# Sequence changes in a minibinder against an HxlR family regulator

The target is an HxlR family transcriptional regulator from Bacillota.

Target sequence: MKEKCDQYEVCPMVLVQKMLSGKWKILILWYLNYGVLRFNELQKQLPNVSQKVLSRQLQSMEEDGIIHREVYPTVPPRVEYSLTEVGKKLIPILEMMHGFGAEYLESHR

Starting binder sequence: PPYSAEELRRLREEVRGMSMPEQRAVVEDLLEKFGEDYVDRAIELAGYDPHDMREGFKAAGTREQQAEILQALLDALAKAVAEGLPQ

Folding the sequences together gives this model.
């Protein structure tokens, strides 16, 4: 385990685990793969998420550089979220996770 | 209610002349006096998104942009108070 991490200042798996830590982060990335979404559109896709929880998770993802937040301070104001180029590199991984989920569901019908 | 609808409408006109820090102080006073939940409900009743309203206010780059968003907030609160939205 440490052998695969010796060439780095931090273990890449520890980094990725932290980056994806959060109840909704994987689903947020999944939905943003289909296009730019506004805050309320994301909230509607995520059952029972509070505004405060969603806001905090989006802020964390923005700080990690995997999503982009664009704010239009018009009246009415509008906030949009999208994947960054770095965030898009996670999508093939999420596709594999989805594939596992589909196989699991088929095996446990 | 902490402010009457008429008081909120007067404040709406007054904020245009305020500096950006003064406008931010008005928002903090409104949140303190009404509570975050009441303010969010008022914004929703006006057809706006509370998250977008807060983020737009923070992102405003000019006094005029910030004032316009604050005026929309004050309009929403004045309407909510006038219509009897409970605390």
């Amino acid at each position: 385990m440490k052998e695969k991490c010796d060439q780095y200042e931090v273990c890449p798996m520890v980094l990725v685990q932290k980056m994806l830590s959060g109840k909704w982060k994987i689903l947020i990335l999944w939905y943003l793969n289909y296009g730019v979404l506004r805050f309320n559109e994301l909230q509607k896709q995520l059952p029972n998420v509070s505004q405060k929880v969603l806001s905090r998770q989006l802020q964390s993802m923005e700080e990690d550089g995997i999503i982009h937040r664009e704010v239009y301070p018009t009246v009415p104001p509008r906030v949009e979220y999208s994947l960054t180029e770095v965030g898009k590199k996670l999508i093939p991984i999420l596709e594999m996770m989805h594939g596992f989920g589909a196989e699991y569901l088929e095996s446990h019908r | 209610p902490p402010y009457s609808a008429e008081e909120l409408r007067r404040l709406r006109e007054e904020v245009r002349g305020m500096s950006m820090p003064e406008q931010r102080a008005v928002v903090e006073d409104l949140l303190e006096k009404f509570g975050e939940d009441y303010v969010d409900r008022a914004i929703e009743l006006a057809g706006y998104d509370p998250h977008d309203m807060r983020e737009g206010f923070k992102a405003a780059g000019t006094r005029e942009q910030q004032a316009e968003i604050l005026q929309a907030l004050l309009d929403a609160l004045a309407k909510a108070v006038a219509e009897g939205l409970p605390q």

All structures and outcomes described here are computed predictions, not experimental measurements.

Round 1. Checked in silico, D49E looks like an upgrade on the starting binder. In a binder loop, D49 only grazes target F39 and N40, whereas E49 lies against N40 and hydrogen bonds to it. The extra methylene probably supplies the reach. Although binder H51 loses contact with target Q51, this design becomes the baseline.

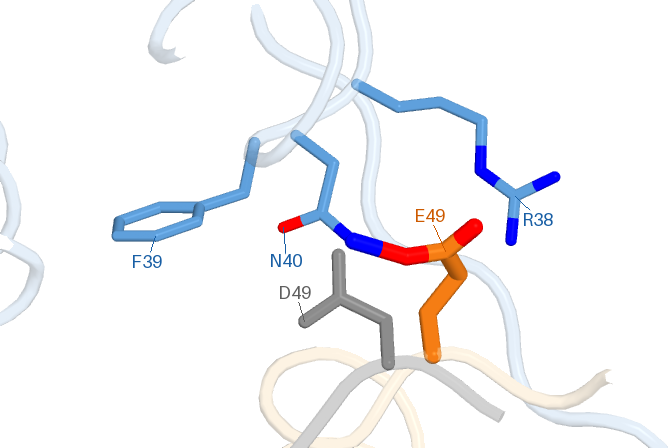
D49E beside target R38, F39 and N40, with the old side chain gray, the new one orange and target residues blue. In every panel, a dashed line is a polar contact in that particular model; some don't hold up in repeat predictions, and the text doesn't count them.

Round 2. E49Y with A60N is a predicted loser for binding. Y49 rests on target R38 and N40 but gives up the hydrogen bond, and loop residue 60 loses its faint contact with target P73, which binder Q65 now meets. The ring may be an awkward fit, though either change could be responsible. Neither is kept.

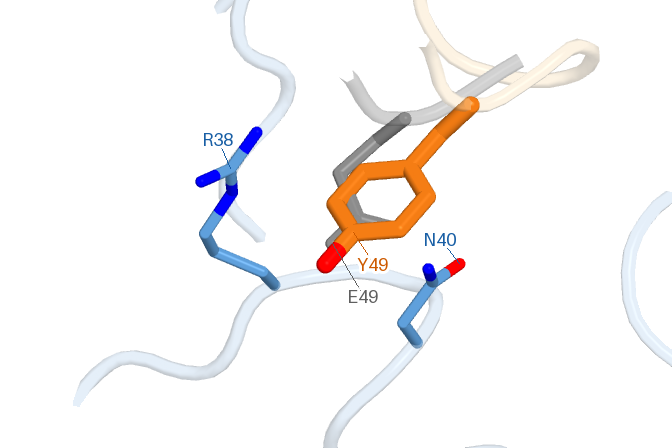
E49Y next to target R38 and N40.

Round 3. When P21A and Q65W are modeled together, the complex is stabilized. In binder helix 5, Q65 hardly reaches target P73, while W65 covers Y72 and P73 and hydrogen bonds to the T74 backbone. Nearby contacts rearrange, with binder E68 meeting target V75. An indole suits this loop by offering both a broad nonpolar face and a donor. Position 21 has no stable target contact, so W65 is the likelier, though unisolated, cause. Both changes enter the baseline.

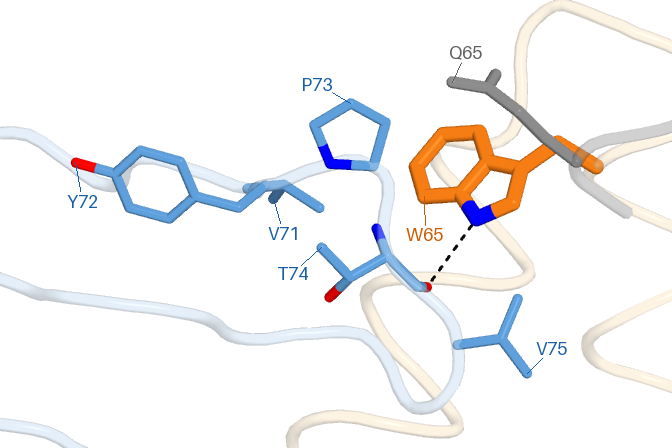
Q65W with the target segment from V71 to V75.

Round 4. Within the binding region, E49D plus M53V is predicted to strongly disfavor binding. The baseline holds target N40 through E49 and target P76 through M53 in helix 4, but the variant cannot be placed reliably. Aspartate undoes the first round, and the short, branched valine may cost both reach and helix stability. The baseline stands.

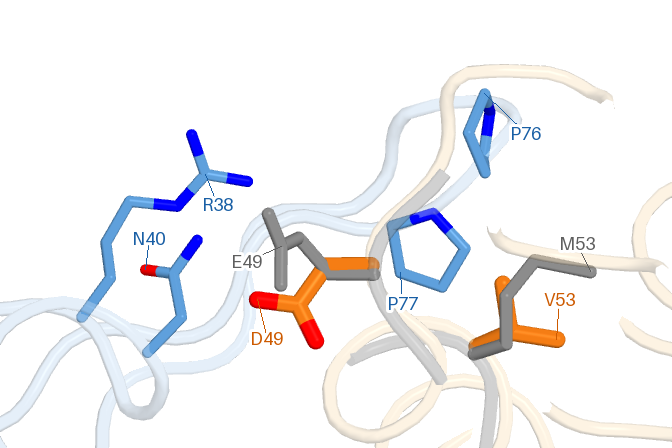
E49D and M53V near target R38, N40, P76 and P77.

Round 5. The I69L variant's affinity is estimated to be higher than the baseline's. This helix 5 position sits against target P77 before and after. Around it, binder M53 shifts from target P76 to P77, binder E55 gains packing with target R69 and V79, and binder D52 loses it with target R78. Leucine's shape may let these neighbors settle differently, and it is carried forward.

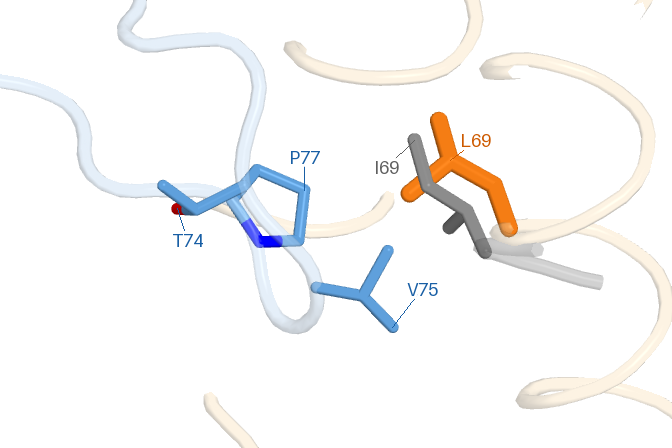
I69L beside target T74, V75 and P77.

Round 6. Put simply, D52Y with E68I is expected to make the binder stick far less tightly. In helix 4, D52 forms a salt bridge with target R38 and a hydrogen bond to the target V79 backbone, while binder E68 rests on target V75. The variant has no dependable binding geometry. Replacing a small anion with a neutral ring is a plausible cause, although E68I may contribute. Both are dropped.

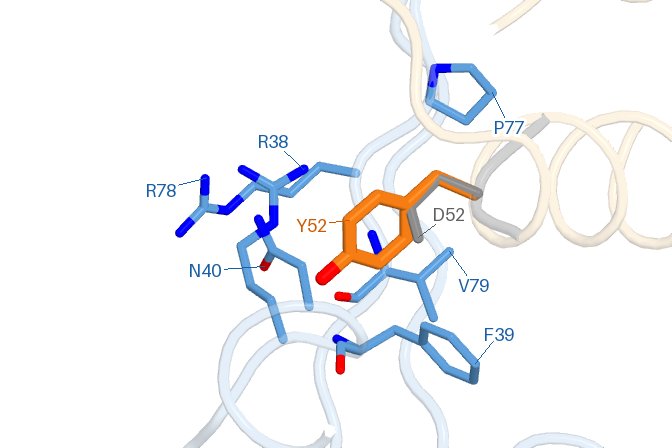
D52Y, overlaid on the earlier pose, near target R38 and P77 to V79.

Round 7. Tested computationally, the combination of E49A, D52F and M53N looks like a large downgrade. It removes the side chains that hydrogen bond to target N40, pair with R38 and cover P77, and no trustworthy complex emerges. The loss cannot be apportioned among the three, and the baseline is retained.

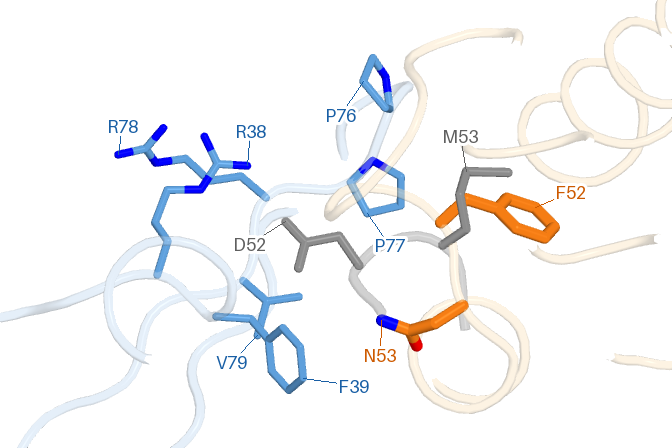
D52F and M53N, superimposed on the earlier pose, with target R38, F39 and P76 to V79.

Round 8. R54K with L69A rates as a heavy loser for predicted binding. Position 54 in helix 4 skims target Q51 either way, but A69 scarcely reaches target P77, where leucine sat firmly. Binder M53 also loses P77, and binder E55 loses its packing with target R69 and V79. Missing nonpolar bulk at 69 seems the likelier explanation. Neither change is adopted.

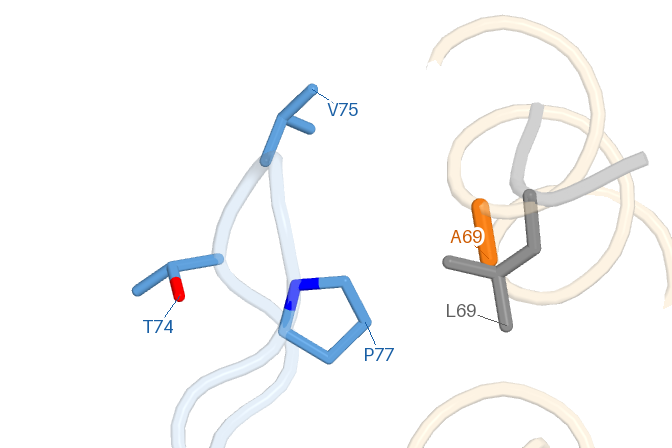
L69A facing target T74, V75 and P77.

Round 9. With G84E modeled, the complex is essentially unaffected. This loop position near the binder's C terminus makes no lasting target contact as either residue, so the new charge presumably finds no partner. The baseline keeps G84.

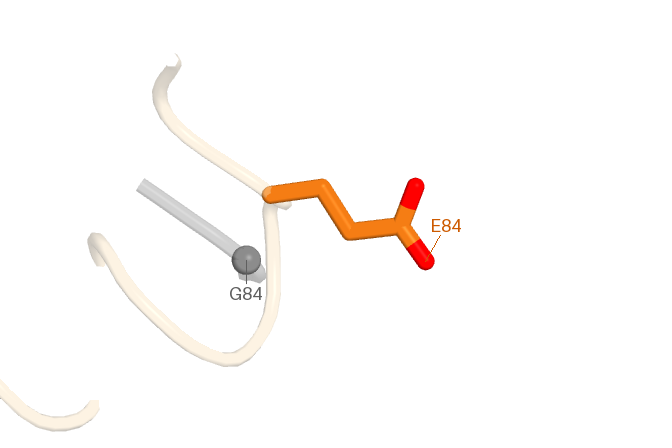
G84E, with no target residue close enough to draw.

Round 10. At the binding surface, D52E with A72I has a roughly neutral influence on predicted binding. E52 preserves the salt bridge to target R38 and the hydrogen bond to the V79 backbone, suggesting that either acid can serve. In helix 5, I72 fills out a marginal contact with target V75, and binder W65 reaches target P77. The added packing brings no net gain, so the baseline stays.

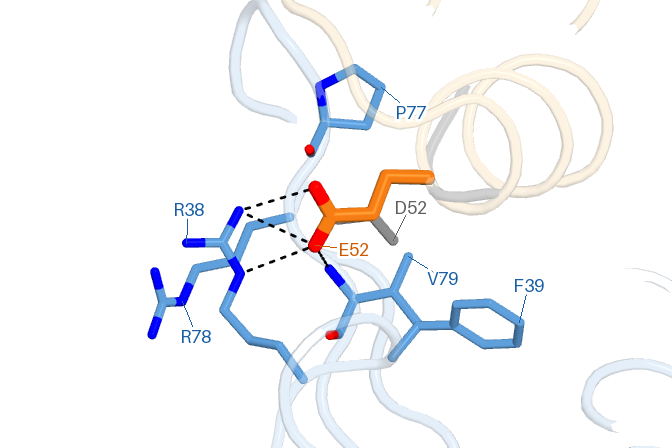
D52E among target R38, F39, P77, R78 and V79.

Round 11. For the variant carrying G17R, A25E and E68G, estimated affinity exceeds the baseline's. Positions 17 and 25, in helices 1 and 2, have no persistent target contact before or after. G68 gives up most of the glutamate's contact with target V75, while binder W65 gains target V71. These contacts do not readily explain the improvement. All three changes are carried forward.

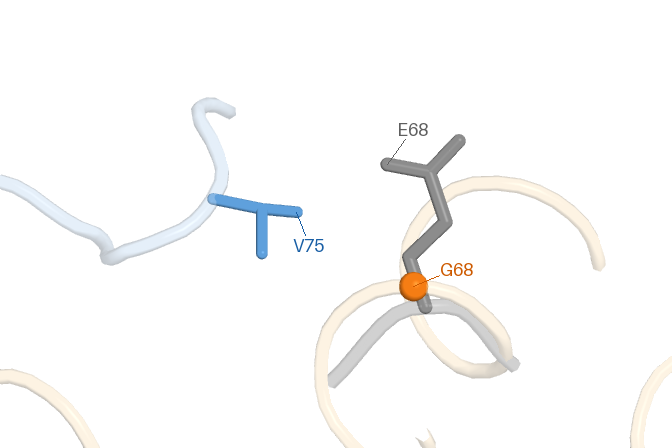
E68G next to target V75.

Round 12. In short, D52W with E55Y is predicted to loosen the binder's hold greatly. These two helix 4 acids pair with target R38 and R69, respectively, and the variant finds no well-defined placement. Large aromatics cannot form those salt bridges and may also crowd target V79. The acids remain.

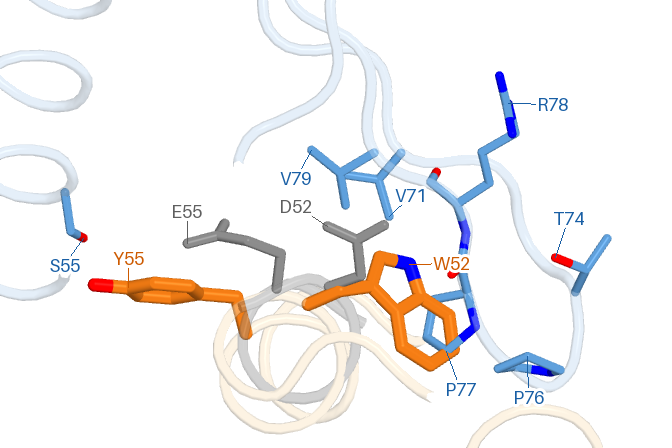
D52W and E55Y, laid onto the earlier pose, near target V71 and P76 to V79.

Round 13. Checked in silico, Y48I with E49L looks like an upgrade. I48 keeps the tyrosine's contact with target P76. L49 forgoes the hydrogen bond to target N40 but lies against both N40 and R38, so that bond appears dispensable in this setting. Medium-sized aliphatic side chains may fit this binder loop better than rings do, although the two effects are not separated. Both join the baseline.

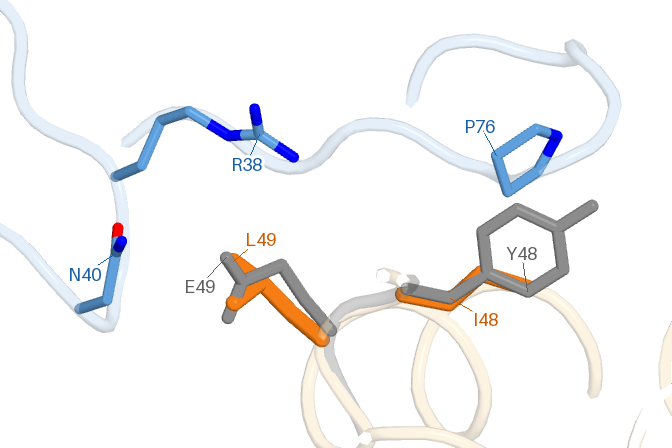
Y48I and E49L with target R38, N40 and P76.

Round 14. I48N on its own is a decisive loser in the prediction. I48 rests on target P76, whereas the asparagine variant yields no credible bound arrangement. Since tyrosine and isoleucine both make this contact, the proline ring probably needs a nonpolar surface that a small amide cannot offer. I48 stays.

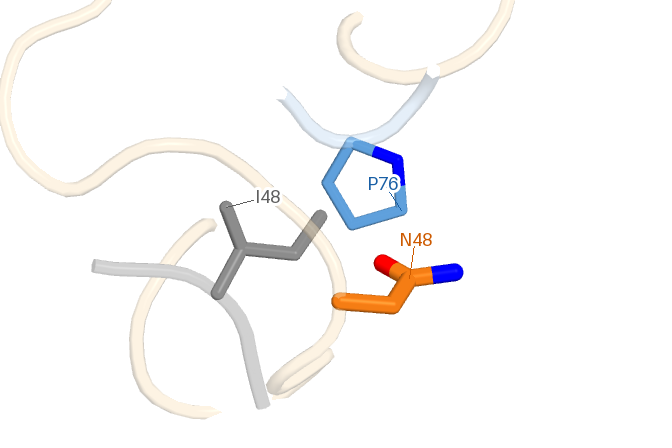
I48N, overlaid on the earlier pose, beside target P76.

Round 15. When the reversion L69I is modeled, the complex is about as stable as before. Both isomers contact target P77, though binder M53 loses its own contact there. Leucine's advantage in round 5 may therefore depend on the surrounding sequence. The baseline keeps L69.

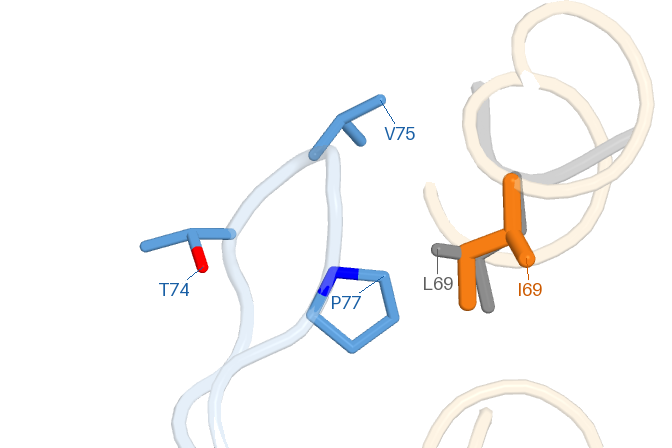
L69I near target T74, V75 and P77.

Round 16. In helix 4 of the binding region, E55Q with A59L is computed to disfavor binding. Q55 still touches target R69 and V79, but a hydrogen bond replaces the salt bridge to R69. L59 meets target V71, as alanine does. Lost charge pairing, excess bulk at 59, or both could account for the decline, and neither change is kept.

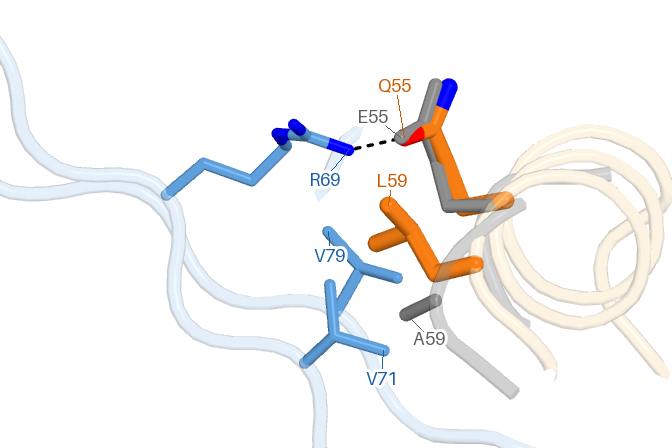
E55Q and A59L with target R69, V71 and V79.

Round 17. The E44D variant's estimated affinity is close to the baseline's. In helix 3, E44 only brushes target Q51, and the shorter aspartate loses even that. So marginal a contact apparently contributes little, and the baseline is unchanged.

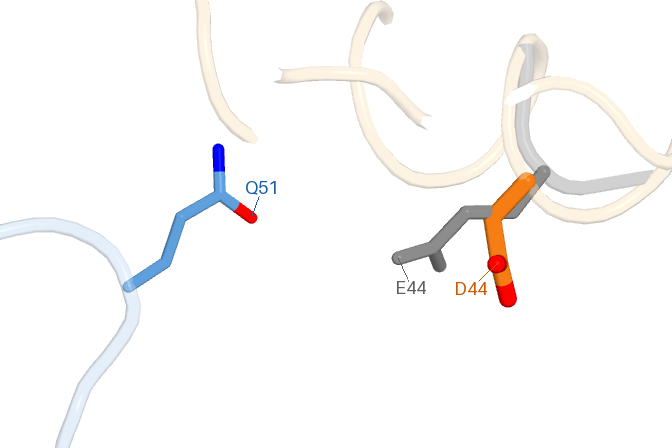
E44D and target Q51.

The best design overall comes from round 13 and is predicted to bind far better than the starting binder, with a confidently modeled interface. It carries G17R, P21A, A25E, Y48I, D49L, Q65W, E68G and I69L.

Final binder sequence: PPYSAEELRRLREEVRRMSMAEQREVVEDLLEKFGEDYVDRAIELAGILPHDMREGFKAAGTREWQAGLLQALLDALAKAVAEGLPQ

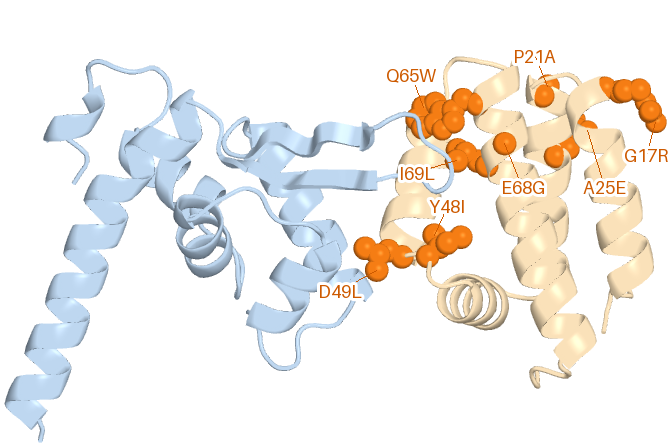
The final complex, with the target pale blue, the binder pale orange and side chains that differ from the start as orange spheres.

Against this target, the predictions favor a pair of acids flanked by nonpolar contacts along the target segment from V71 to V79. Binder position 52 suits aspartate or glutamate, engaging target R38 and the V79 backbone, and binder E55 pairs with target R69. Around them, the favored design places I48 on target P76, L49 on target R38 and N40, M53 and L69 (or isoleucine) on target P77, and a small A59 on target V71. Binder W65 covers target Y72 and P73 and hydrogen bonds to the T74 backbone. Binder H51 and R54 add hydrogen bonds to target Y81 and Q51, although neither is tested alone.

The clearest single change to avoid is a small polar residue such as asparagine at binder position 48. On the evidence of combined changes, the predictions also disfavor aromatics at 52, loss of the charge at 55, and shorter side chains at 49, 53 and 69.